Biochemist: The target is a DUF4332 domain-containing protein from an unclassified Methanobacterium, and the binder is a nanobody.

Target sequence: MSRNKKEPIDKLNNIGIKNTLHLFNRVKTPDDRNEVASETGLSNDEIMRLTKFCDLSRVKWMGPIFARLFLESKADTVEKLSESNPEILYEKLVEINNSKGYTKAKFVENDVRLCVNIAKMVPNVIKY

Starting nanobody: EVQLVESGGGLVQPGGSLRLSCAASGFTISSYDMSWVRQAPGKGLEWVSYIDSYNGITNYADSVKGRFTISRDNSKNTLYLQMNSLRAEDTASYYCARLKQAGESSPVWGQGTLVTVSS

Structural biologist: Every structure and outcome here is a prediction, with no experimental measurement behind it.

Biochemist: Numbering each chain straight through, the first step is S106G, in the nanobody's CDR3. How does it fare?

Structural biologist: It ranks worse than the starting design, which remains the baseline. The serine only grazes the target's P123, yet with glycine the complex cannot be modelled reliably. So faint a contact explains little; perhaps glycine makes the loop too flexible.

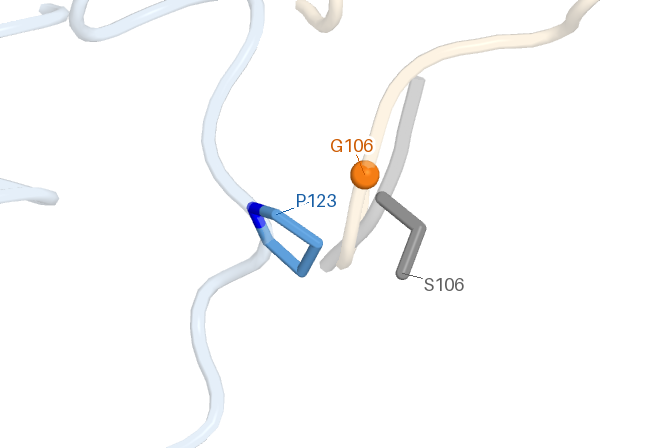
S106G beside the target's P123, with the old side chain in gray, the new one in orange and target residues in blue. Throughout, dashed lines are the polar contacts of just the one model drawn; only those that persist from model to model count as bonds in the text.

Biochemist: What about S105N, one position back?

Structural biologist: That is a better predicted binder, and it becomes the baseline. The serine forms a backbone-to-backbone hydrogen bond with N124, in a target loop. Asparagine keeps it, adds further hydrogen bonding and rests against N124, plausibly because its amide reaches farther and can both donate and accept. Elsewhere, the nanobody's framework W47 picks up contact with the target's W61.

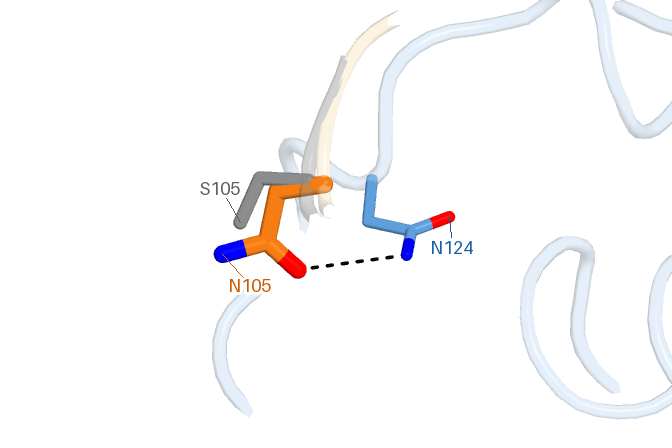
S105N with the target's N124.

Biochemist: With N105 in place, what does Y50P do in CDR2?

Structural biologist: The result is expected to be a weaker binder, so tyrosine stays. It lies against the target's helical residues L114 and N117 and hydrogen-bonds to N117, whereas proline just brushes N117. Losing both the broad ring and the hydrogen bond is the likely cost, and proline may also strain the nanobody's strand.

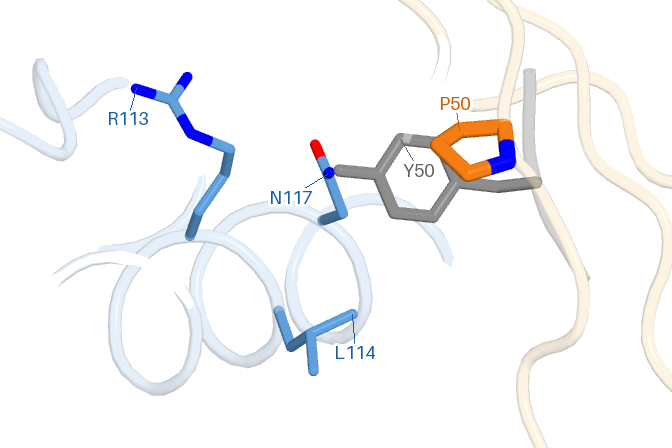
Y50P with the target's R113, L114 and N117.

Biochemist: And G103L, in CDR3?

Structural biologist: It ranks far worse than the baseline. The glycine sits at the fringe of the interface, in marginal contact with the target's E83, and the leucine version has no dependable binding arrangement. The loop may need a backbone shape that glycine adopts more easily.

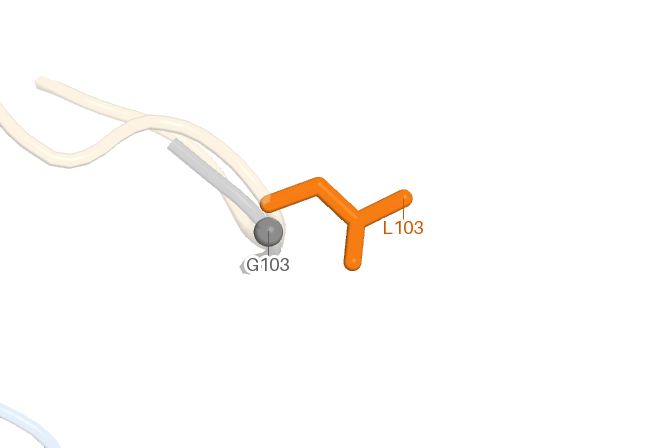
G103L, with no target residue near enough to be drawn.

Biochemist: How does L99F, also in CDR3, compare?

Structural biologist: It is a much poorer predicted binder. Leucine nestles against the target's K120 and M121, where it can meet the greasy stem of the lysine and the nonpolar methionine. Phenylalanine is hydrophobic too, but leaves the docking uncertain, so I suspect its rigid ring fits badly.

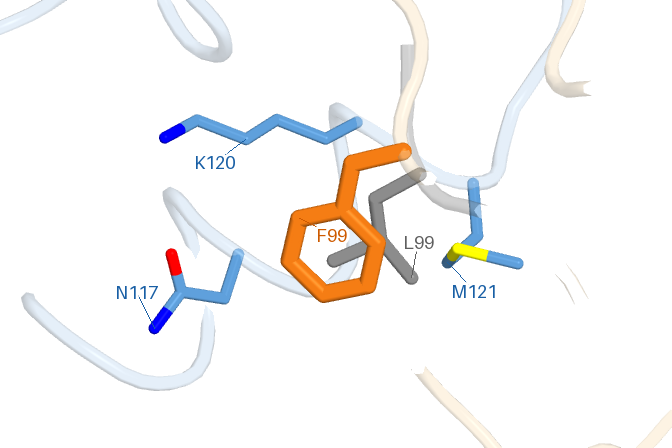
L99F with the target's N117, K120 and M121.

Biochemist: Back at 103, what comes of G103Y?

Structural biologist: This one ranks worse, and glycine stays. Tyrosine gives up the light touch on the target's E83 and finds no lasting partner. It does less harm than leucine despite being larger, so bulk alone cannot account for this position.

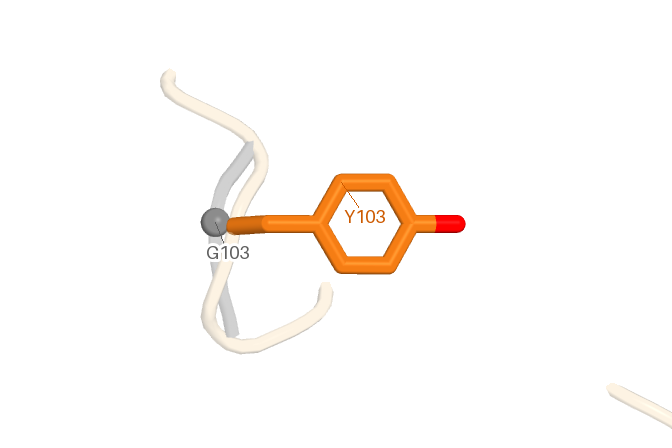
G103Y, with no target residue close enough to show.

Biochemist: What happens with L99T?

Structural biologist: We expect a much weaker binder. Threonine still meets the target's K120 and M121, and the nanobody's S35, A97 and W109 now reach M121 as well. However, its W47 loses both W61 and M121 on the target. The interface appears to shift, and the new contacts may be poor compensation, though that is only an inference.

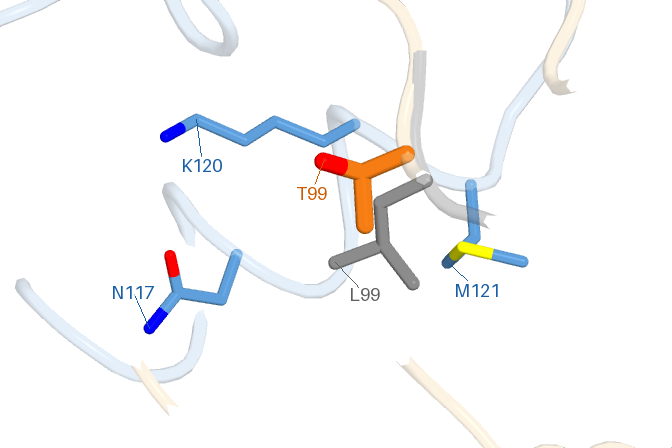
L99T with the target's N117, K120 and M121.

Biochemist: And L99Y at the same site?

Structural biologist: That also ranks far worse than the leucine baseline. In place of leucine's contact with the target's K120 and M121, there is no trustworthy model of the complex. Together with phenylalanine, this suggests the site does not accommodate an aromatic ring, with or without a hydroxyl.

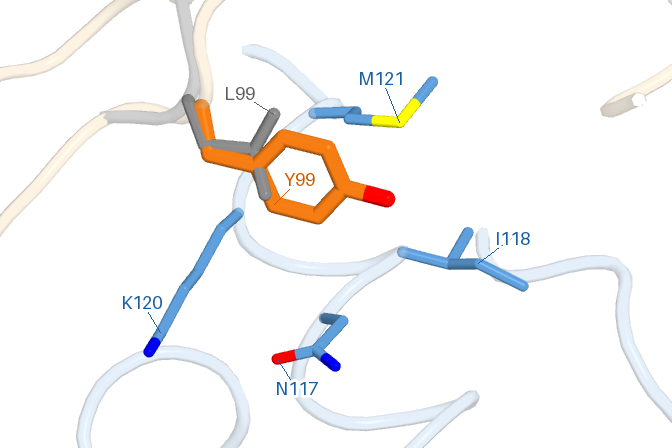
L99Y with the target's N117, I118, K120 and M121.

Biochemist: Where does E104L, further along CDR3, land?

Structural biologist: It is a far poorer predicted binder and is dropped. The glutamate hydrogen-bonds to the target's N124 through its backbone, which leucine could in principle do too, yet the variant has no convincing placement. The contacts don't explain that. Possibly this stretch of loop prefers a polar side chain that is comfortable in water.

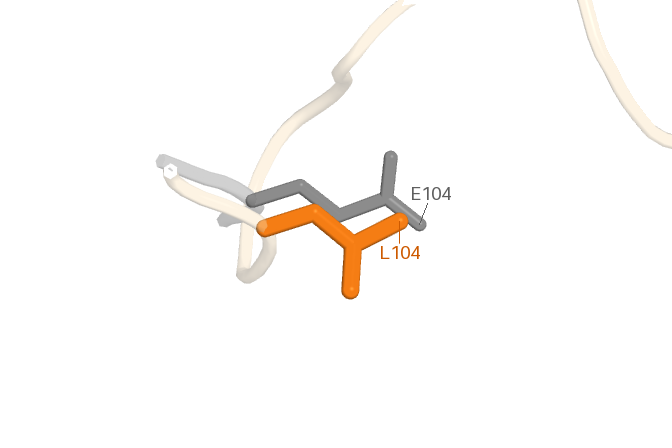
E104L, with no target residue within drawing range.

Biochemist: What does the step to L99G give?

Structural biologist: It ranks about the same, so the baseline keeps leucine. Glycine only skims the target's K120 and M121, while the nanobody's D33 settles against K120 and its S35 against M121. Those neighbours may make up for the missing side chain. But W47 loses the target's W61 and M121 just as it does with threonine, so that loss alone cannot explain threonine's result. Apparently an ill-fitting side chain here costs more than having none.

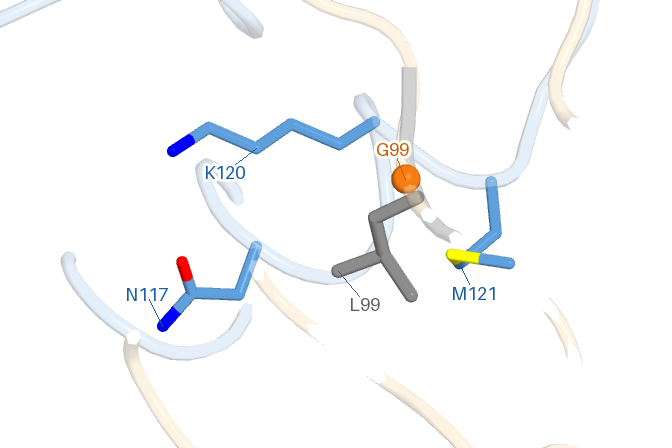
L99G with the target's N117, K120 and M121.

Biochemist: How about N105W?

Structural biologist: Tryptophan is expected to make a much weaker binder, and asparagine is retained. The asparagine engages the target's N124 through hydrogen bonds and close contact, while the tryptophan version cannot be placed with any assurance. Since serine and asparagine both fit, the position probably suits a compact polar group.

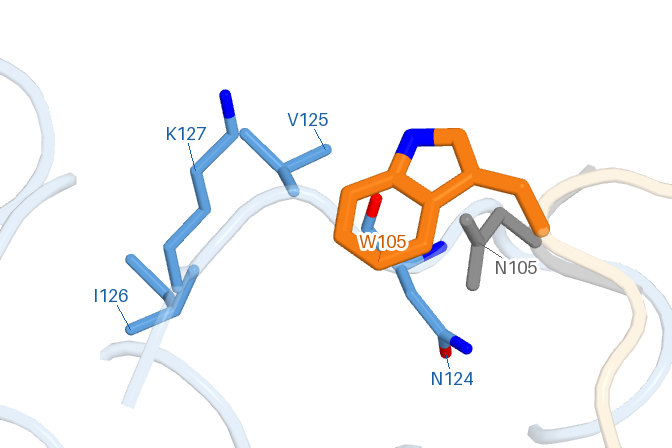
N105W with the target's N124, V125, I126 and K127.

Biochemist: What is the outcome for G103A?

Structural biologist: It ranks worse than the baseline. Alanine loses glycine's slight contact with the target's E83 and makes no consistent one of its own. Even a methyl group is unfavorable, as leucine and tyrosine are, which points toward glycine's backbone freedom as the useful property.

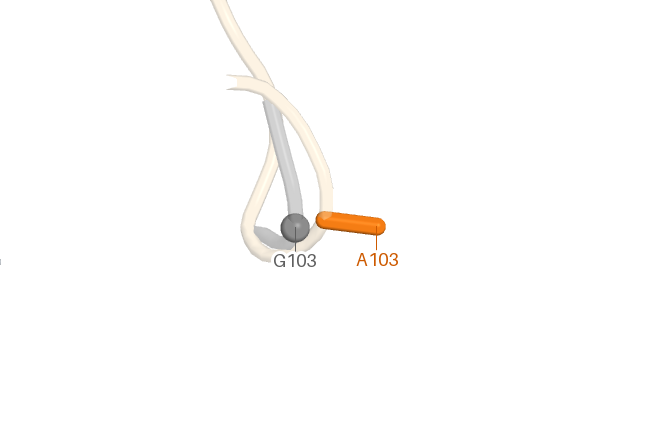
G103A, with no target residue near enough to appear.

Biochemist: Staying in CDR3, what does K100H do?

Structural biologist: It gives a much poorer predicted binder. The lysine hydrogen-bonds to the backbone of the target's A119 and V122, and to N124. It also lies along the target's K120, with a hydrogen bond between their backbones. With histidine, no reliable complex emerges. A long chain with a positive tip suits backbone carbonyls where a helix ends, and the shorter, mostly neutral histidine probably cannot stand in.

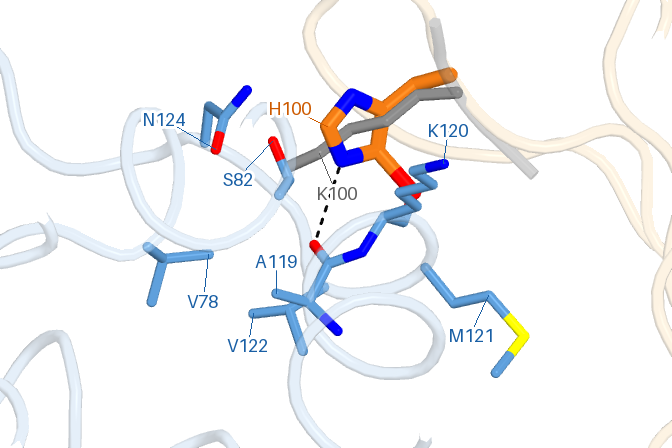
K100H with target residues including A119, K120, V122 and N124.

Biochemist: And K100I?

Structural biologist: Isoleucine ranks far worse too, so lysine stays. Here again the docking is uncertain. Isoleucine offers a nonpolar surface, but its side chain cannot donate hydrogen bonds to the target's A119, V122 or N124. Both replacements suggest that lysine's reach and charged tip matter.

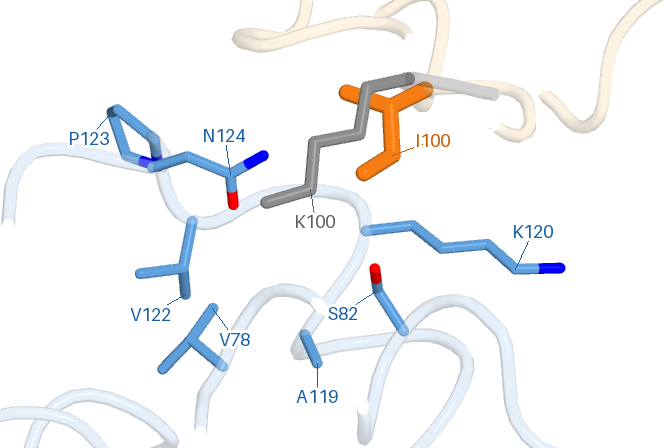
K100I laid onto the earlier design's pose, with target residues including A119, K120, V122 and N124.

Biochemist: Over in CDR1, how does D33N fare?

Structural biologist: It is expected to be a stronger binder, and it joins N105 in the baseline. Aspartate forms a salt bridge with the target's K120; asparagine gives that up and hydrogen-bonds to the target's N117. The nanobody's L99 also gains contact with N117. An exposed salt bridge can be worth little in water, so the neutral amide and closer fit against the helix may be the better trade.

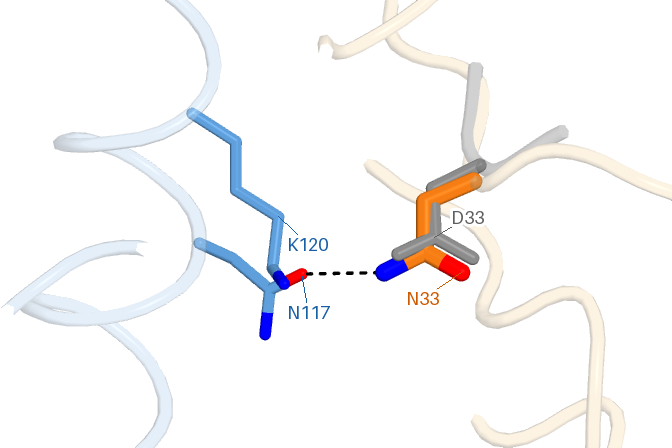
D33N with the target's N117 and K120.

Biochemist: From that baseline, what does A102S in CDR3 do?

Structural biologist: Its ranking is essentially unchanged, and the change is not carried forward. Alanine already rests against the target's E83. Serine keeps that contact and adds a hydrogen bond, which may merely replace bonds that both groups would otherwise make with water.

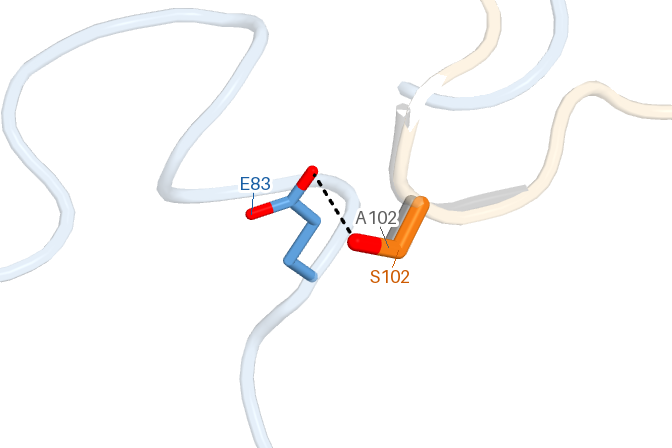
A102S with the target's E83.

Biochemist: What about D52E, in CDR2?

Structural biologist: This is a better predicted binder and becomes the baseline. Aspartate has no persistent partner on the target. Glutamate, one methylene longer, lies against the target's R113, forms a salt bridge with it and hydrogen-bonds to N117. The nanobody's I57 also comes to meet R113. In exchange, its Y50 loses the hydrogen bond to N117, and its N59 the one to the target's N110. The charge is the same, so the extra reach probably makes the difference.

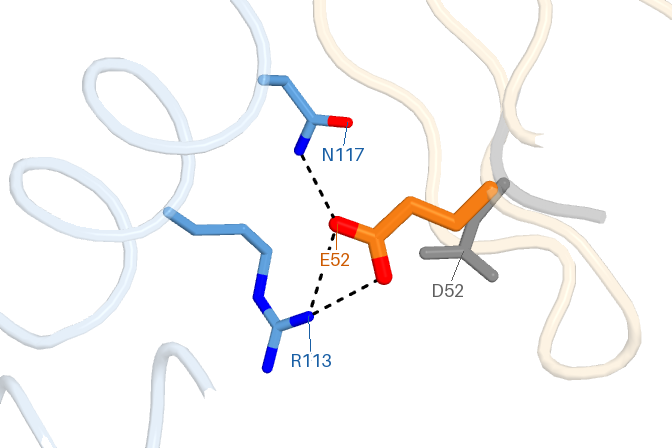
D52E with the target's R113 and N117.

Biochemist: Which design comes out best overall?

Structural biologist: The one carrying D33N/D52E/S105N. It ranks far better than the start, and its interface is predicted with confidence.

Final nanobody: EVQLVESGGGLVQPGGSLRLSCAASGFTISSYNMSWVRQAPGKGLEWVSYIESYNGITNYADSVKGRFTISRDNSKNTLYLQMNSLRAEDTASYYCARLKQAGENSPVWGQGTLVTVSS

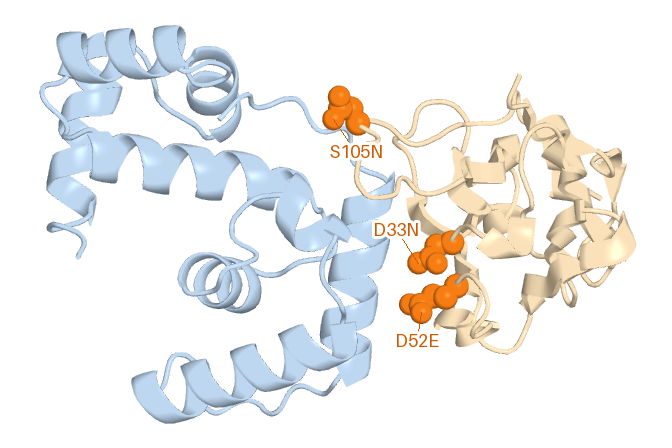
The whole final complex, with the target in pale blue, the binder in pale orange and the side chains that differ from the start as orange spheres.

Biochemist: So what does this target want from a binder?

Structural biologist: Along the target's helix from R113 to M121, the predictions favor polar groups that reach their partners, beside broad nonpolar contact. On the nanobody, that means a long acidic side chain at 52 for R113, a neutral amide at 33 for N117, and an aromatic ring at 50 over L114 and N117. The nanobody's W47 covers the target's W61, L114, I118 and M121, with S35, L99 and P107 also gathered around M121, although 47, 35 and 107 are never varied.

Where that helix runs into a loop, the predictions favor lysine at nanobody position 100 for the backbone of A119 and V122, and asparagine at 105 for N124. They also favor keeping G103, E104 and S106 in CDR3, possibly for the loop's shape, while alanine and serine do equally well at 102.

They disfavor proline at 50, aromatics or threonine at 99, histidine or isoleucine at 100, every tested replacement at 103, leucine at 104, tryptophan at 105 and glycine at 106. Here the predicted gains come from modest polar changes beside N117, R113 and N124 on the target, and none comes from adding hydrophobic bulk.